# Side chains at the interface of a minibinder and a hemerythrin-domain protein

The starting design is a helical minibinder of 68 residues that sits against a hemerythrin HHE cation binding domain-containing protein from Actinomycetes. All structures here are modeled, and every verdict on binding is a prediction drawn from them, not a measurement.

Target sequence: MPGFLHRFRRPALSAREQLARLSSVLDRAAAVAPETETAVRACGAAGDVPGAIGHAGSELVSTYHRLREELNSIPVDRERAPLADEIGRLLQYHQWLMRTAVQLAFSLNQDPRREAMRRRLDGVGPPAARLQALRDQVAERLRSEP

Starting design: MTPLEKFKAMLKGMTPSELRKFLKEVVAKNAGNGKVVSFYNDAVANQDASDDLTVLKFLETIFDILMA

This is the structural model for those sequences.
Amino acid sequence: MPGFLHRFRRPALSAREQLARLSSVLDRAAAVAPETETAVRACGAAGDVPGAIGHAGSELVSTYHRLREELNSIPVDRERAPLADEIGRLLQYHQWLMRTAVQLAFSLNQDPRREAMRRRLDGVGPPAARLQALRDQVAERLRSEP
Amino acid sequence: MTPLEKFKAMLKGMTPSELRKFLKEVVAKNAGNGKVVSFYNDAVANQDASDDLTVLKFLETIFDILMA
């Protein structure tokens, strides 16, 4: 019974189809990245954090989870595997940071250690720039490569 | 808008400090409710920083308990 579904293999995706699917994930990640930047900075701001940031941050965590699931569903060949792996690391980092920022700012109990840690939050950092650069690189490859 | 949606909207207007104060008030007011007390005690006992329970999620869960 369990083996029946393994008999229905999907056709392999062409290099271009793989790149198009990876580009789609990158486009959506890049589209929400400014919101993540804003939310992370707000979680690190002096004083109390607006409650709306807690909601927005939690929604962003869910968005990164869905993007990671979609990425993992893309069958990639050996040549695209390093690209898929880098996209995955960038999504994981954005998800982790957003979750951590909400966790620090909206913990059940105020804790001096957590408070100090949240105050060190200063945006997403170099991974945000890398995400945008990688999105641009993949979009250019899709336009110019046969 | 459902009662839960109205409650969530109220919470979005509050800061973590206000939410923590409100949490203490809700738990104290419902100290006779075994489900509330049990949930609160479990949340406090699991004070690991890696747990994902926020004050927002805690209050939403309490609301569901009280509306059951």
């Amino acid at each position: 019974m369990p083996g029946f579904l393994h008999r229905f293999r999907r056709p392999a995706l062409s290099a271009r189809e793989q790149l198009a699917r990876l580009s789609s994930v990158l486009d959506r990640a890049a589209a929400v990245a400014p919101e993540t930047e804003t939310a992370v900075r707000a979680c690190g701001a002096a004083g109390d954090v607006p409650g709306a940031i807690g909601h927005a941050g939690s929604e962003l965590v869910s968005t990164y989870h869905r993007l990671r699931e979609e990425l993992n569903s893309i069958p990639v060949d050996r040549e695209r595997a390093p690209l898929a792996d880098e996209i995955g690391r960038l999504l994981q980092y954005h998800q982790w940071l957003m979750r951590t920022a909400v966790q620090l700012a909206f913990s059940l109990n105020q804790d001096p250690r957590r408070e100090a840690m949240r105050r060190r939050l200063d945006g997403v950092g170099p991974p945000a720039a890398r995400l945008q650069a990688l999105r641009d690189q993949v979009a250019e490859r899709l336009r110019s490569e046969p | 808008m459902t009662p839960l949606e109205k409650f969530k909207a109220m919470l979005k207007g509050m800061t973590p400090s206000e939410l923590r104060k409100f949490l203490k008030e809700v738990v104290a007011k419902n100290a006779g409710n075994g489900k509330v007390v049990s949930f609160y005690n479990d949340a406090v006992a699991n004070q690991d920083a890696s747990d994902d329970l926020t004050v927002l999620k805690f209050l939403e869960t309490i609301f569901d308990i009280l509306m059951a």

The binder meets two stretches of the target. Binder residues 12 to 17, spanning the turn from helix 1 into helix 2, lie along target residues 48 to 55. Helix 2, the start of helix 4 and the loop before it face target residues 99 to 109, where binder P16, L19, T54, V55 and L56 gather around target F106.

## 1. K12F

K12F is predicted to bind worse than the starting design, which remains the template. In binder helix 1, K12 rests against target H55 and forms a backbone hydrogen bond with target A52. The variant has no reliable pose, so crowding by the rigid ring is only a possible explanation.

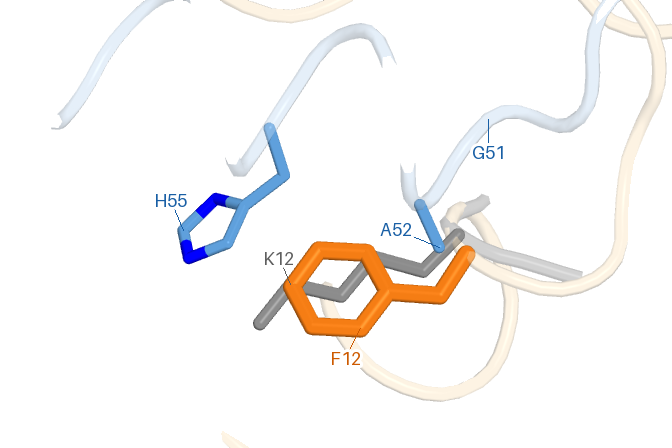
K12F is shown near target G51, A52 and H55, with the old side chain gray, the new one orange and target residues blue. These views use one predicted model apiece and draw its polar contacts as dashes; the text counts only contacts that most of the models share.

## 2. V55W

With V55W, predicted binding is far worse. V55, in binder helix 4, lies against target F106, and their backbones share a hydrogen bond. Tryptophan may be too large for so close an approach, although the variant cannot be placed with confidence.

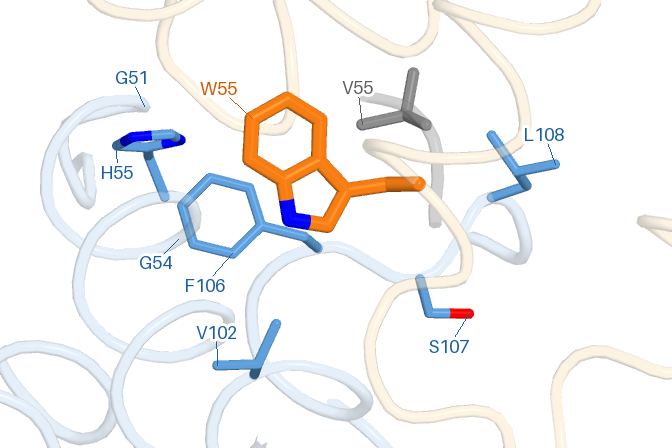
V55W is shown with target residues including V102, F106 and L108.

## 3. R20K

The R20K variant is predicted to bind worse. From binder helix 2, R20 hydrogen-bonds to the backbones of target A105 and S107 and to the S107 side chain. Lysine keeps the charge but probably cannot span these partners as arginine's broad guanidinium group does. Its own pose is uncertain.

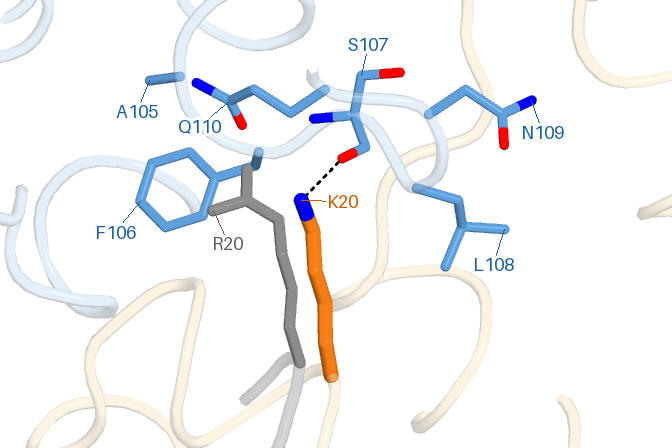
R20K is shown beside target residues A105 through Q110.

## 4. D52L

D52L is predicted to bind far worse. It removes a salt bridge between binder loop residue D52 and target R99. A hydrophobic side chain may suit this polar loop poorly, but without a dependable pose, that effect cannot be separated from the loss of charge.

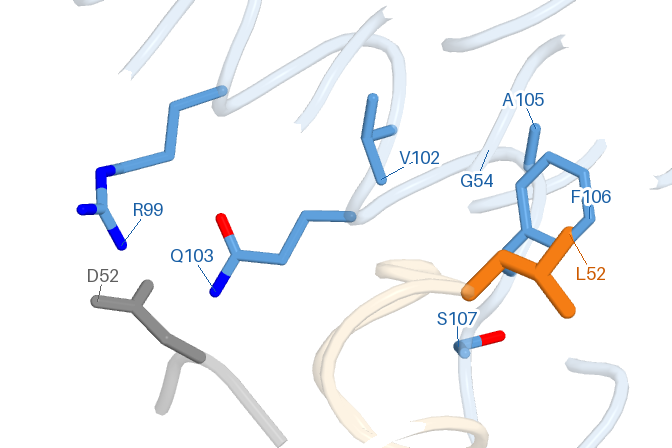
D52L is overlaid on the template's pose near target R99, V102 and Q103.

## 5. T15Y

Predicted binding worsens with T15Y. In the loop before binder helix 2, T15 touches target D48 and hydrogen-bonds to it. Tyrosine carries its hydroxyl much farther from the backbone and may overshoot that partner, though the model offers no trustworthy placement.

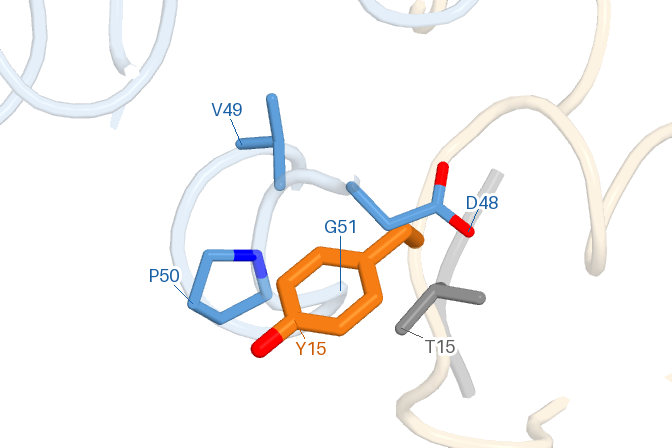
T15Y is overlaid on the template's pose beside target D48 through G51.

## 6. K57E

K57E is predicted to bind better and becomes the template. K57, in binder helix 4, has no stable target contact, whereas glutamate forms a salt bridge with target R99. Offering this arginine an opposite charge plausibly explains the gain. Among other shifts, binder D52 trades its salt bridge with R99 for a backbone hydrogen bond, and binder L23 reaches target L108.

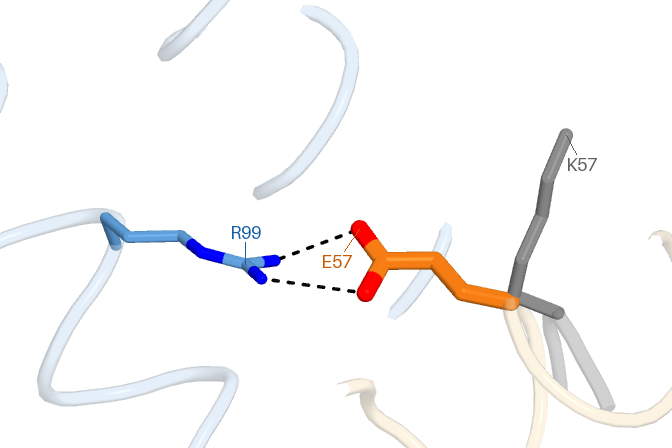
K57E is shown with target R99.

## 7. K12A

With K12A, the design is predicted to bind far better, and the mutation is kept. Alanine gives up lysine's contact with target H55 but nestles against target A52, retaining that backbone hydrogen bond and adding one to target G51. Binder M14 also bonds to G51, while binder K8 and E60 engage H55. A small side chain seems to let the backbones settle together.

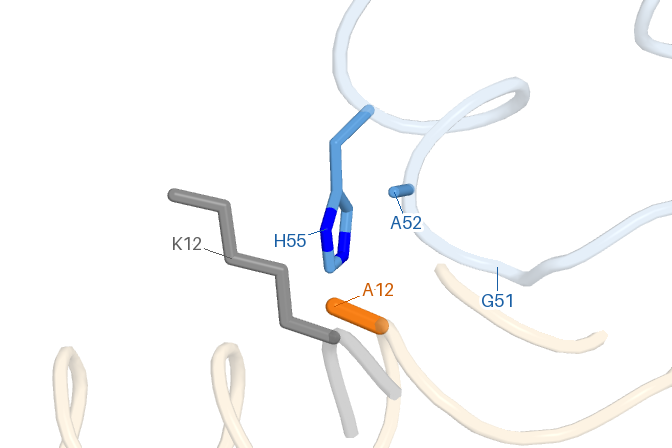
K12A is shown with target G51, A52 and H55.

## 8. P16S

P16S is predicted to bind better and joins the template. At the start of binder helix 2, proline touches target V49 and F106. Serine keeps the F106 contact and bonds to the V49 backbone through both its backbone and its hydroxyl. Proline has no hydrogen-bond donor, which may explain the difference. Nearby, binder T15 and S17 gain bonds to target D48, while binder A12 loses its bond to target G51.

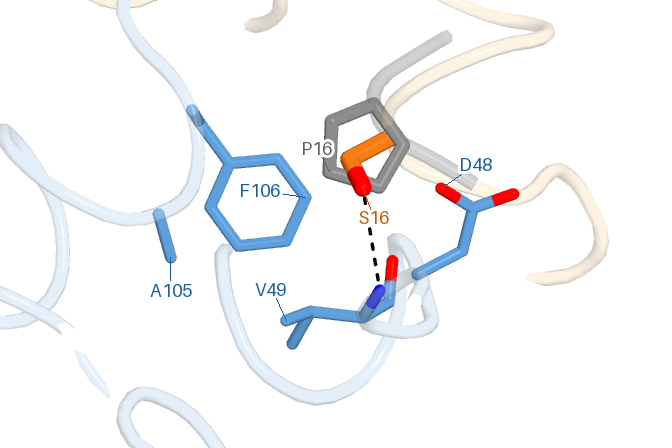
P16S is shown with target D48, V49, A105 and F106.

## 9. E57Q

The E57Q variant is predicted to bind worse, so glutamate stays. Glutamine loses the salt bridge to target R99, and binder D52 loses its backbone bond to the same arginine. Because the two side chains are similar in size, the comparison points to charge as the useful feature.

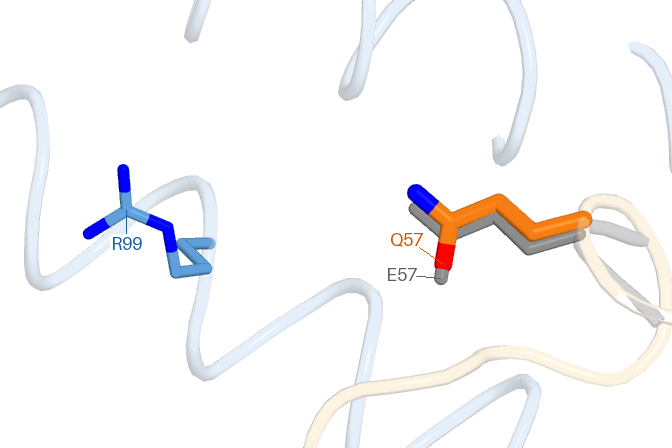
E57Q is shown beside target R99.

## 10. L19Y

L19Y makes predicted binding far worse. Like leucine, tyrosine reaches target F106 from binder helix 2, and it also touches target G51. However, binder A12 loses its hold on target A52, and binder K8 leaves target H55. The larger ring appears to push helix 1 away, so its added contact comes at a cost.

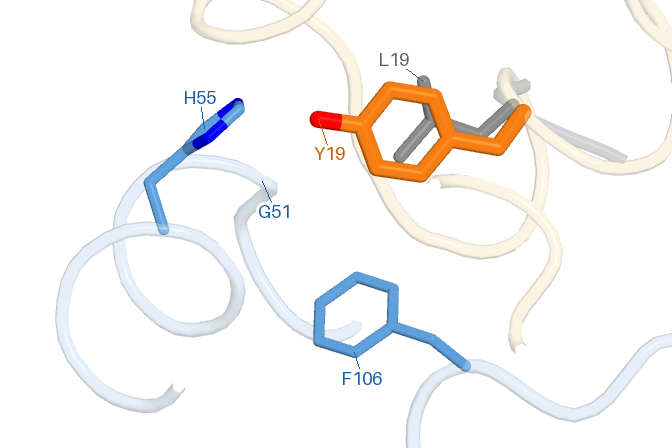
L19Y is shown with target G51, H55 and F106.

## 11. T54L

T54L is predicted to bind far worse. In the loop before binder helix 4, leucine touches target V102, Q103 and F106, just as threonine does. The losses fall on its neighbors: binder V55 and L56 no longer pack against F106, and binder D52 loses its bond to target R99. The extra bulk probably props this segment off the surface.

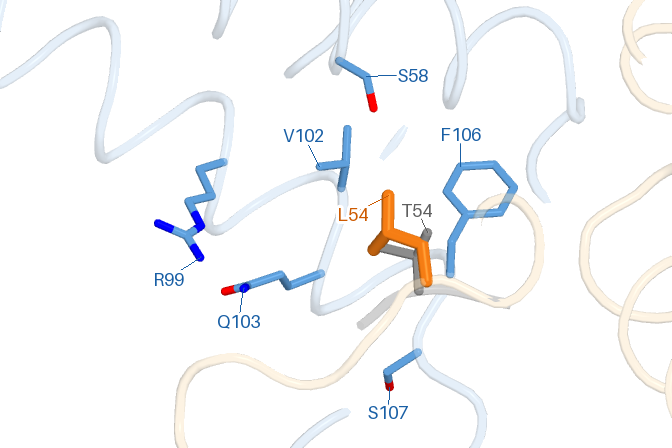
T54L is shown with target residues including R99, V102, Q103 and F106.

## 12. T54M

For T54M, predicted binding is far worse, and threonine stays. Methionine keeps the same target partners, but binder D52, V55 and L56 suffer the same losses as with leucine. Even a flexible, unbranched chain is poorly tolerated, which suggests that the site needs threonine's compactness, and perhaps its hydroxyl.

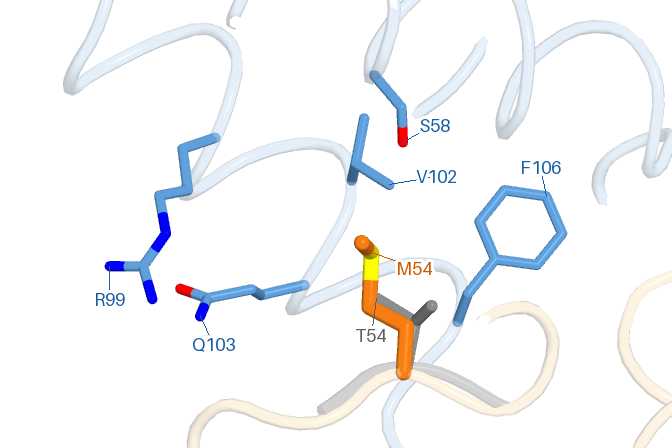
T54M is shown among target S58, R99, V102, Q103 and F106.

## 13. V55I

V55I is predicted to bind about as well as the template, which keeps valine. Isoleucine preserves both the backbone bond and the packing with target F106, while exchanging a contact with target L108 for one with S107. A slightly larger beta-branched residue apparently fits where tryptophan does not.

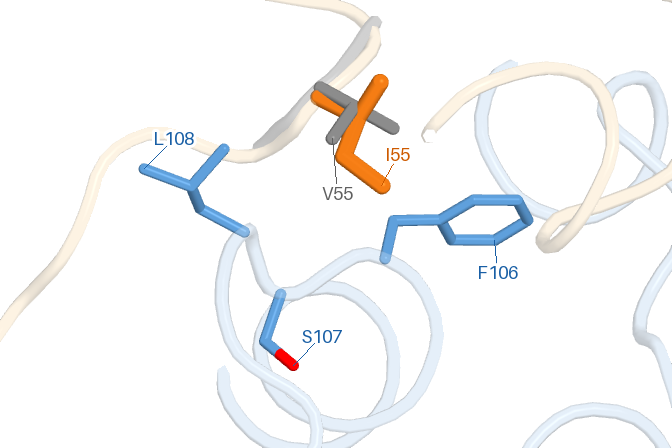
V55I is shown with target F106, S107 and L108.

## 14. S16L

The S16L variant is predicted to bind far worse. Leucine keeps the backbone bond to target V49 and adds contacts with target D48 and V49, but lacks serine's hydroxyl bond. Binder T54 also loses its packing with target Q103, as does binder V55 with target F106. Both the missing hydroxyl and the added bulk may contribute.

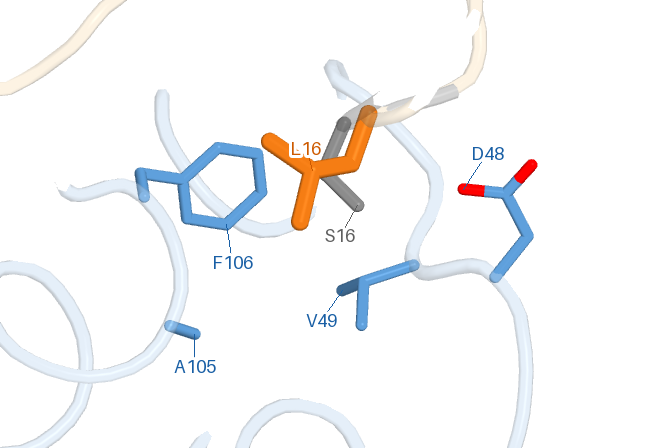
S16L is shown beside target D48, V49, A105 and F106.

## 15. G13E

G13E leaves predicted binding essentially unchanged and is not kept. Neither residue makes a lasting target contact from this position in binder helix 1, so the new charge presumably finds no partner.

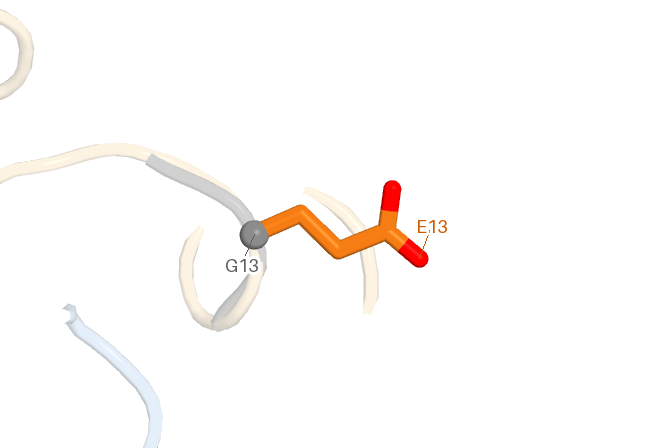
G13E is shown with no target residue near enough to draw.

## 16. V55P

With V55P, the design is predicted to bind far worse. Proline still touches target F106 and L108, but the backbone bond to F106 disappears, consistent with proline's lack of an amide hydrogen. That loss probably unsettles the segment, since binder T54, L56 and E60 also shed contacts.

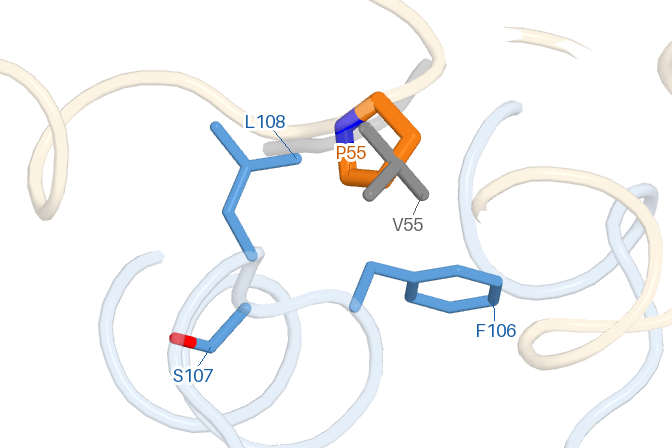
V55P is shown beside target F106, S107 and L108.

## 17. Y40L

Predicted binding stays about the same with Y40L, and the template is unchanged. Y40, in binder helix 3, only grazes target L108, and leucine makes no consistent contact. The position seems peripheral to the interface.

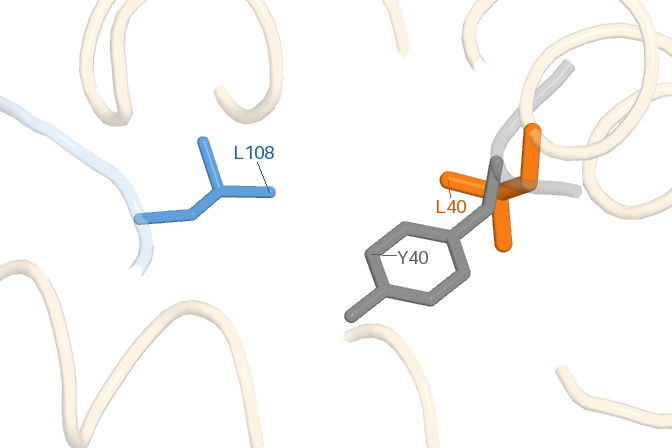
Y40L is shown with target L108.

## 18. F58V

F58V is predicted to bind better and is kept. Both side chains touch target L108 from binder helix 4. With valine, binder R20 gains contact with L108 as binder V55 loses it, and target R114 gains a hydrogen bond to the backbone of binder Q47 and a salt bridge with the binder's own D48. Removing the ring may let that loop approach the target.

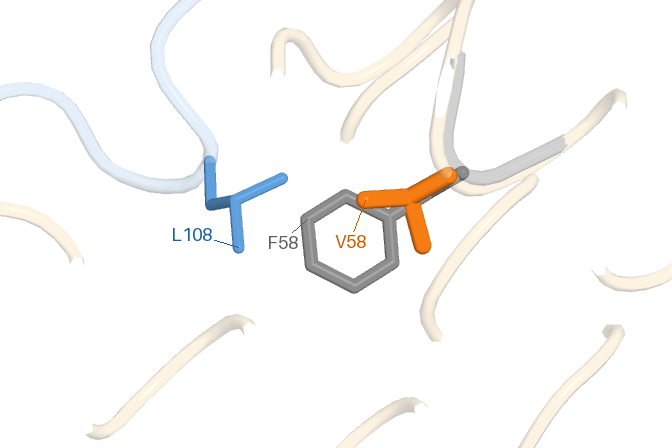
F58V is shown beside target L108.

## The resulting design

The best design of the series carries K12A/P16S/K57E/F58V. It is predicted to bind far better than the starting design, and its interface is modeled with confidence.

Final sequence: MTPLEKFKAMLAGMTSSELRKFLKEVVAKNAGNGKVVSFYNDAVANQDASDDLTVLEVLETIFDILMA

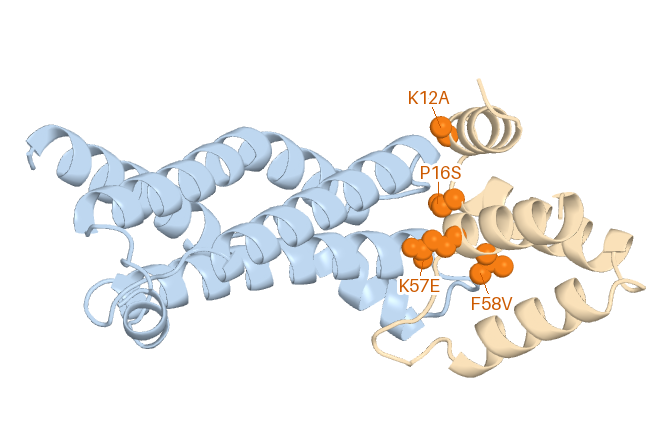
The whole complex is shown with the target pale blue, the binder pale orange and the K12A/P16S/K57E/F58V side chains as orange spheres.

## What this target wants from a binder

The predictions favor close backbone contact with target V49, G51, A52 and F106, supported by compact side chains. On the binder, that means alanine at 12, serine at 16, leucine at 19, threonine at 54, and valine or isoleucine at 55. Against target L108, valine is preferred to phenylalanine at binder position 58.

Around this core, they favor matched polar partners, notably a negative charge at binder position 57 for target R99. They also support keeping binder T15 for target D48, binder R20 for the backbone of target A105 and S107, and binder D52 in its polar loop, although the structural reasons are less certain. The substitutions tried at binder positions 13 and 40 make little difference.

The changes to avoid are added bulk at binder positions 12, 15, 16, 19 and 54, a hydrophobic residue at 52, and tryptophan or proline at 55. In these models, a larger side chain can keep its own contacts while costing its neighbors theirs.